The target is a redoxin domain-containing protein from the Bacillus cereus group: MDSILEGHRKFFRFPKSLDVGEYIENVYIDTMNTCKLHDILKKHLLILFYSTSCEGCLPSMEALDKFLTKDSSLNVLILIDTSPENFEYIKSTFEGRALVSLCNKDKMKKEFKVSGVPRTYFVNELGQVLYAEIGYQDNMFEDIITKFKCIIEY

The starting design is a 69-residue minibinder: MSLEEKLKKAVEEIKFDNADSYFLIFLVTKELVKETDKKEAIKIIEKTAKEYPKKFRKYLEKYLRLLRQ

This is the structural model for those sequences.
């Protein structure tokens, strides 16, 4: 890591991801601007950011599919940068288990503070970030359920 | 285009090392199971895998293994 660049990072306008405790903005989540993020929060919302041009997103999406096959307690939003054809298959794959919306990388960066994928936010009913991770880690979704059980189940 | 034809097309595009093709194999496999059942999807994926050299069918064999469990 460049120590000079890291030292200046606090004083330059680099994109900054949302940290735990910060609030996700109430932006539109769909391309037709008919649904805002805070309209779908419920008690919580698990938000996954993916791109089909990113190989690292496939293991995360596979793990999410497998997890949601056996656990229906999560309120899930998938925001994905992909082709129209892939988008329709992804909607079909997650039908009834997750809301899926197109989100290009520019929107991810500007409106959600996401500059790299796969990205995961878990937010409470106020849109406050309780969990934020880049990449996929084994058992990630099981760990989220365990950590936030009181919020998810009630 | 049939799901079997889409699967073949996705496998053929792997030679270009396109990340989208790997996603398509996953997604079309899921759609095959949804449109038919696990046993029939396995038959279709096996048939497709046999049509291509071993190096192009890595993800088909992955999903066959997962379905057979």
């Amino acid at each position: 890591m460049d120590s000079i660049l890291e030292g200046h990072r606090k004083f330059f306008r680099f994109p900054k991801s949302l940290d735990v405790g910060e609030y996700i903005e109430n932006v539109y989540i769909d391309t037709m601007n008919t649904c805002k993020l805070h309209d779908i929060l419920k008690k919580h919302l698990l938000i996954l950011f993916y791109s089909t041009s990113c190989e690292g997103c496939l293991p995360s999406m596979e793990a999410l599919d497998k997890f949601l096959t056996k656990d229906s307690s999560l309120n899930v939003l998938i925001l994905i940068d992909t082709s129209p054809e892939n988008f329709e298959y992804i909607k079909s794959t997650f039908e009834g288990r997750a809301l899926v919306s197109l989100c290009n990388k520019d929107k991810m960066k500007k409106e959600f503070k996401v500059s790299g994928v796969p990205r995961t936010y878990f937010v409470n009913e106020l849109g406050q970030v309780l969990y934020a991770e880049i990449g996929y880690q084994d058992n990630m979704f099981e760990d989220i359920i365990t950590k936030f059980k009181c919020i998810i189940e009630y | 285009m049939s799901l079997e034809e889409k699967l073949k097309k996705a496998v053929e595009e792997i030679k270009f090392d396109n990340a989208d093709s790997y996603f398509l194999i996953f997604l079309v496999t899921k759609e095959l199971v949804k449109e038919t059942d696990k046993k029939e999807a396995i038959k279709i994926i096996e048939k497709t895998a046999k049509e291509y050299p071993k190096k192009f069918r890595k993800y088909l064999e992955k999903y066959l293994r997962l379905l057979r469990q």

The target's site spans a loop at T52–C54, a helical stretch from E55 to K66, and another from E85 to T93, followed by E95. The binder meets it mainly through helix 2, flanked by helices 1 and 4. All structures here, and every gain, loss or tie, are computed estimates rather than measurements. Each step changes binder residues in the working design, the best one so far.

Q: What does V28M+E31S, in helix 2, do to the starting design?

A: It is predicted to be severely damaging. M28 still lies against target Y89, as valine does. E31 rests on that ring and hydrogen-bonds to target S92, whereas the short serine loses the bond and only grazes the ring. Binder K6 also loses target E85 and Y89. Poorer coverage of Y89 is a plausible cause.

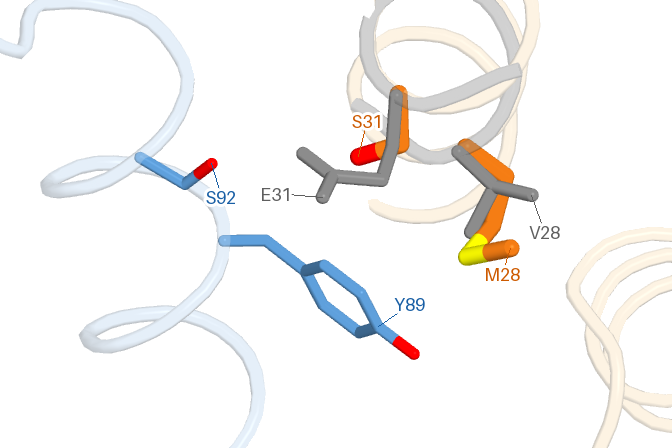
V28M and E31S near target Y89 and S92, with old side chains gray, new ones orange and target residues blue. Only one of the repeated predictions is pictured each time, with dashes for its possible hydrogen bonds; the text follows the consensus of the predictions, so the two can differ.

Q: How does D20Q+F23T+L27K fare?

A: It comes out far behind in the prediction, with no reliable placement on the target. In the working design, D20 hydrogen-bonds to target T52, F23 nestles among target T52, C57, L58 and M61, and L27 meets target Y89 and I90. Shrinking one hydrophobic side chain and charging another probably undermines the center of the interface.

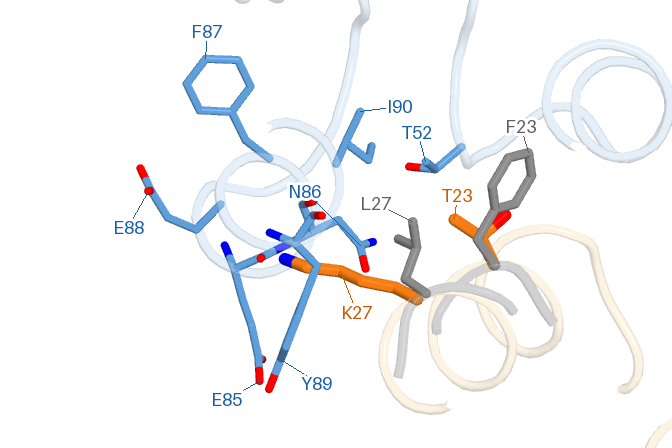
F23T and L27K laid onto the earlier design's pose, near target T52, Y89 and I90.

Q: What comes of E31R+T48V, in helices 2 and 3?

A: The pair is predicted to be advantageous and enters the working design. Arginine keeps the contact with target Y89 but gives up the hydrogen bond to S92. Its positive charge may suit this acidic surface better than glutamate does. Position 48 has no lasting target contact either way, but could act through the binder's fold, so the credit cannot be assigned.

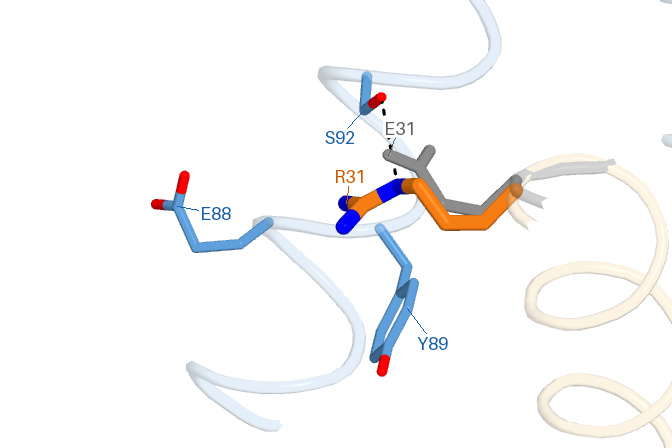
E31R beside target E88, Y89 and S92.

Q: What is the effect of F23N+K30A+R31Q, all in helix 2?

A: The prediction puts it far behind, and the binder's position becomes uncertain. The changes remove the ring that meets target L58 and M61, the lysine that forms a salt bridge with target D65, and the arginine against target Y89. As in step 2, a small polar residue at 23 is a suspect, though not the only one.

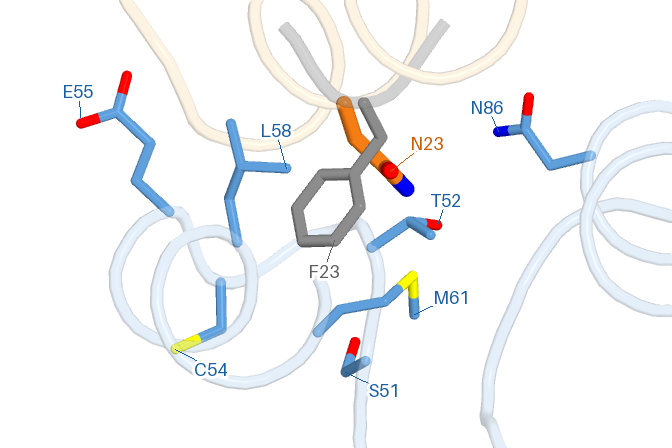
F23N laid onto the earlier design's pose, near target T52, L58 and M61.

Q: And F23Y+K34L, in the same helix?

A: This comes out behind in the prediction. Tyrosine retains the phenylalanine's contacts and adds hydrogen bonds to the target backbone at C54, C57 and L58. Leucine, however, loses K34's hydrogen bonds to target S92 and its salt bridge with E95, while binder K30 slips off target T93. Those losses may outweigh the new bonds, or burying a hydroxyl may carry its own cost.

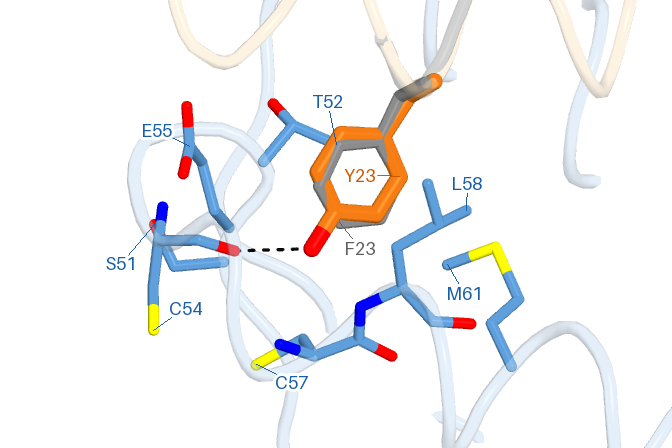
F23Y among target C54, C57, L58 and M61.

Q: Where does K6L+A19M+Y22F, across helices 1 and 2, land?

A: It is predicted to be damaging. Leucine stays against target Y89 but cannot keep K6's salt bridge with E85. Methionine extends position 19's contact from target S53 to E55, while F22 leaves E55, which tyrosine touches, and only brushes L58. Binder D20 also loses its backbone hydrogen bond to target T52. Nonpolar replacements seem a poor match for these acidic edges.

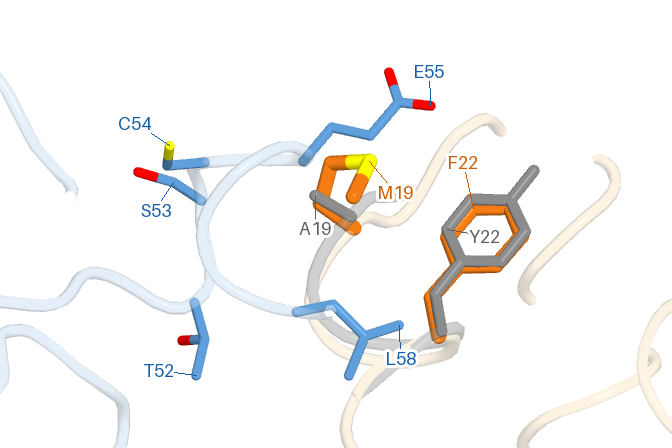
A19M and Y22F near target S53, E55 and L58.

Q: What happens with D20N+K62A, in helices 2 and 4?

A: The predicted damage is large. Asparagine abandons target T52 and hydrogen-bonds to target N86 instead. Alanine removes the salt bridge from binder K62 to target E62, and binder L24 loses target Y89. Both changes remove a charge and a polar attachment, so either could be responsible.

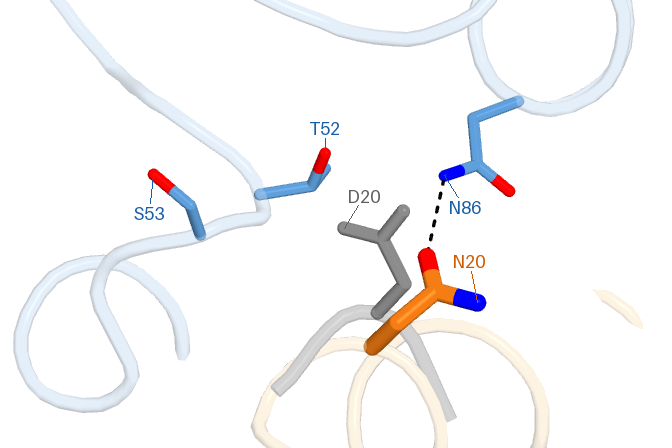
D20N near target T52, S53 and N86.

Q: How does A19T+Y22K+L66E, in helices 2 and 4, compare?

A: It comes out ahead in the prediction, and all three changes are carried forward. Threonine touches target E55 as well as S53. K22 keeps tyrosine's contact with E55 and adds a salt bridge, and binder D17 no longer sits near that like charge. Binder E66 pairs with target K66, where leucine has no persistent contact. Better charge matching probably helps, though no change is tested alone.

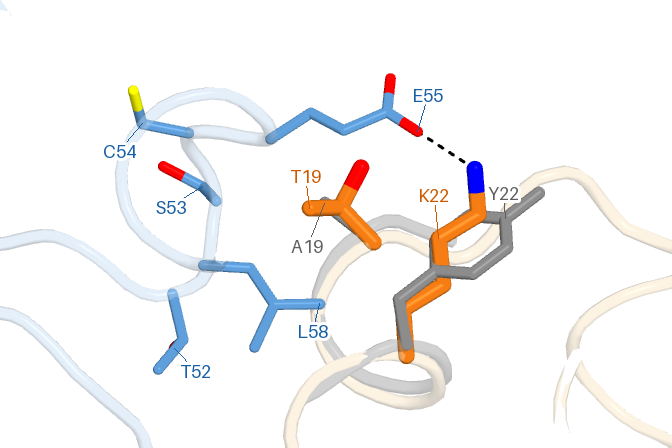
A19T and Y22K near target S53 and E55.

Q: What does D20E+Y59H, in helices 2 and 4, do?

A: It is predicted to be tolerated, with no clear gain, so the working design stands. Glutamate still hydrogen-bonds to target T52 and also reaches N86, but loses the backbone-to-backbone bond with T52, perhaps an even trade. Binder K22 loses some contact with target E55. Neither residue at 59 consistently touches the target.

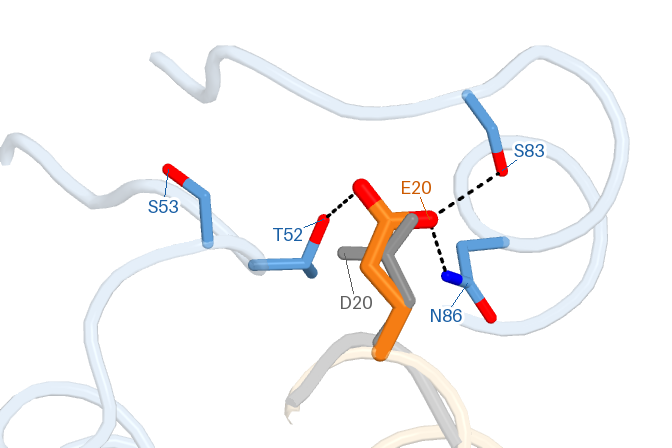
D20E with target T52 and N86 nearby.

Q: What about K9E+D20E, in helices 1 and 2?

A: The prediction comes out about level, and neither change is kept. E20 again links target T52 and N86, and binder R31 gains a hydrogen bond to target S92. Position 9 makes no stable target contact with either charge, which may be why the reversal matters little.

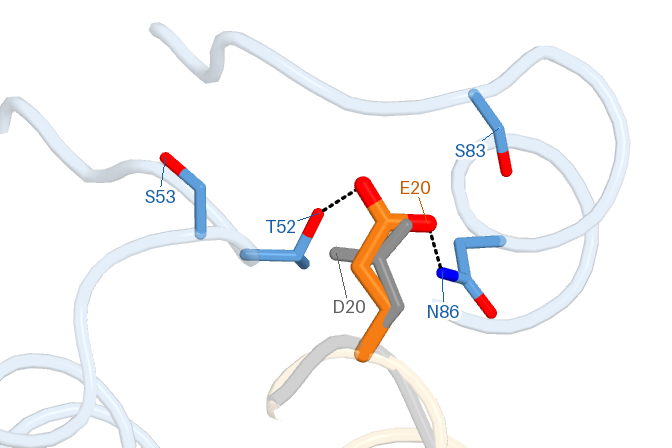
D20E near target T52, S53 and N86.

Q: And D20E+K50R, in helices 2 and 3?

A: This too is predicted to be tolerated, leaving the working design unchanged. Position 50 stays positive and out of regular contact, while E20 repeats its bonds to target T52 and N86. Similar results with different companion changes suggest that either acid serves at 20.

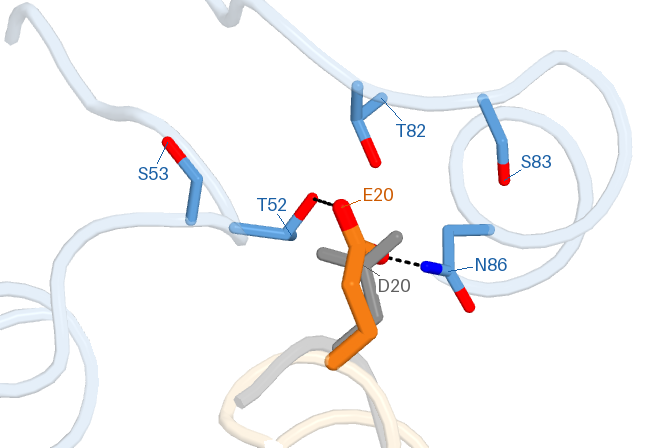
D20E alongside target T52, S83 and N86.

Q: How does F26Y+K62Y, in helices 2 and 4, turn out?

A: It falls behind in the prediction. Y26 preserves the ring's contacts with target L58, M61, E62 and D65 and adds a hydrogen bond to D65. Tyrosine at binder position 62 hardly reaches target E62, and the salt bridge is gone. That loss may explain the result, as it may in step 7, but Y26 is not thereby shown to be harmless.

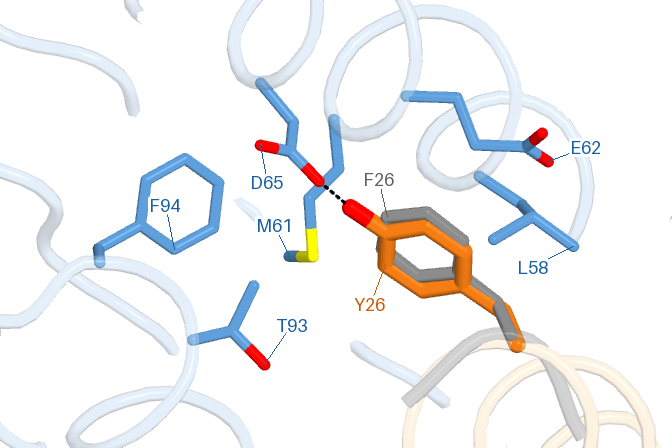
F26Y beside target L58, M61, E62 and D65.

Q: What follows from L24F+V28R+R31Q, along helix 2?

A: The combination is predicted to be damaging. F24 loses the leucine's contact with target Y89. R28 and Q31 both stay against that ring, adding a salt bridge to target E85 and a hydrogen bond to S92, respectively. Yet binder K6 loses E85 and Y89, and binder D20 loses a hydrogen bond to target T52. R28 may simply displace K6, while the bulkier F24 may disturb the fit.

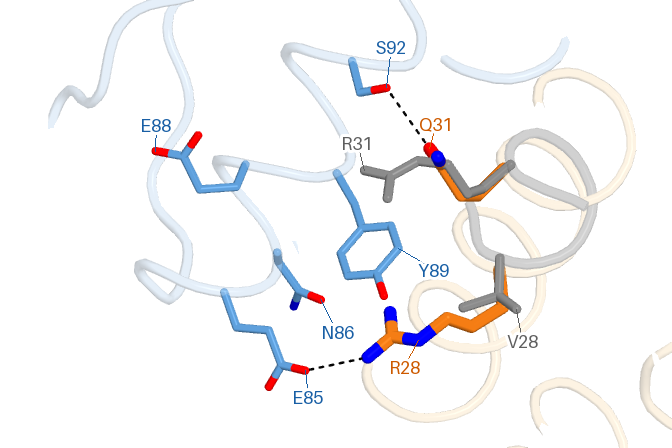
V28R and R31Q near target E85, Y89 and S92.

Q: What is the result of L3W+L27F+K30Q, in helices 1 and 2?

A: It comes out far behind in the prediction. L3 only skims target Y89, and tryptophan makes no lasting contact. F27 keeps target Y89 and I90 and also reaches M61, T93 and F94, while Q30 reduces the salt bridge with target D65 to a hydrogen bond. Binder F26 loses target M61, and binder K6 loses E85 and Y89. The larger ring may crowd out its neighbors despite touching more itself.

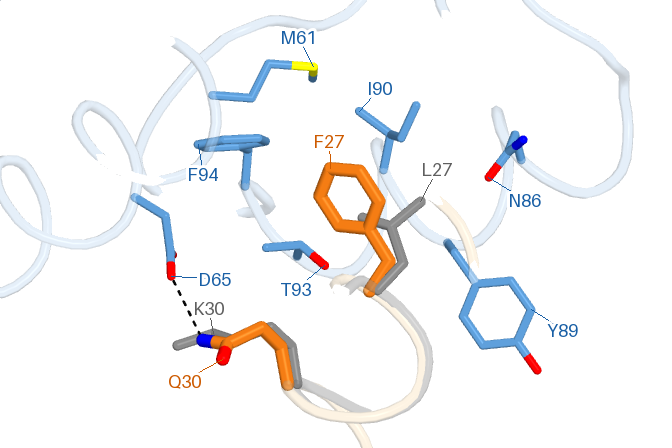
L27F and K30Q near target M61, D65, Y89 and F94.

Q: How does K6E+D20R+L27D, also in helices 1 and 2, fare?

A: It is predicted to be severely damaging. E6 hydrogen-bonds to target Y89 but forfeits the salt bridge with E85. R20 leaves target T52 for N86, and binder R31 loses Y89. D27 hydrogen-bonds to target T93 but puts a charge against Y89 and I90, where shedding its surrounding water is likely costly.

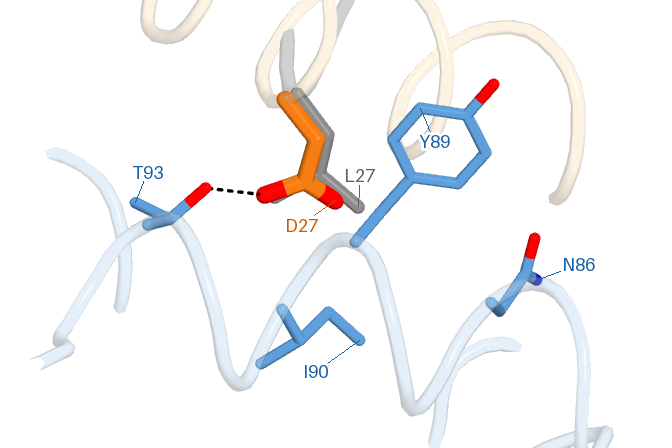
L27D beside target Y89, I90 and T93.

Q: What does K62L+E66W, in helix 4, do?

A: The prediction places it behind the working design. Binder L62 scarcely touches target E62, and binder W66 lies against that glutamate instead of pairing with target K66. Both salt bridges disappear, and hydrophobic contact appears to be a poor substitute on this charged surface.

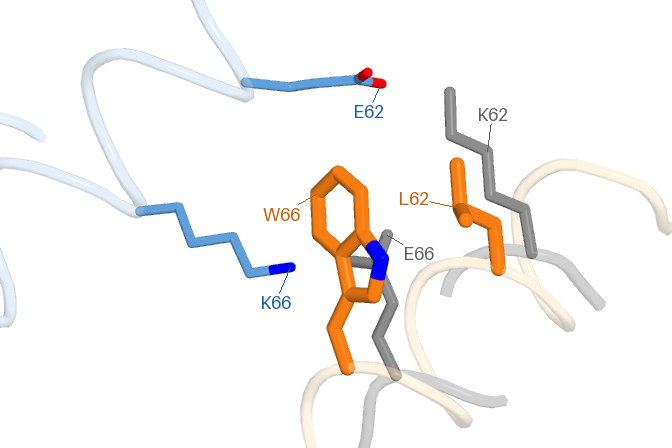
K62L and E66W near target E62 and K66.

The best design overall comes from step 8 and carries A19T+Y22K+E31R+T48V+L66E. It comes out ahead of the start in the prediction, with a confidently modelled interface: MSLEEKLKKAVEEIKFDNTDSKFLIFLVTKRLVKETDKKEAIKIIEKVAKEYPKKFRKYLEKYLRELRQ

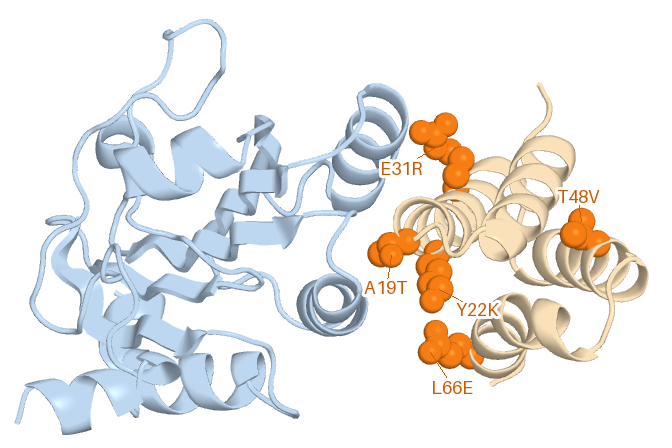
The final complex, with the target pale blue, the binder pale orange and side chains that differ from the start as orange spheres.

The predictions favor a hydrophobic center on binder helix 2. F23 and F26 cover target L58 and M61, while L24, L27 and V28 gather around target Y89, joined by the long side chain of R31. They also favor an acid at binder position 20, aspartate or glutamate, hydrogen-bonded to target T52, with threonine at 19 beside target S53 and E55.

Around this center, they favor complementary charges. Binder lysines at 6, 22, 30, 34 and 62 meet target E85, E55, D65, E95 and E62, respectively, and binder E66 meets target K66.

Because changes are always tested in combination, the cautions are inferences. The predictions argue against small polar residues at binder position 23, charge or extra bulk at 27, losing the acid at 20, and replacing the paired lysines with uncharged side chains. An added hydrogen bond or a wider contact is no assurance of a gain when established contacts are lost alongside it.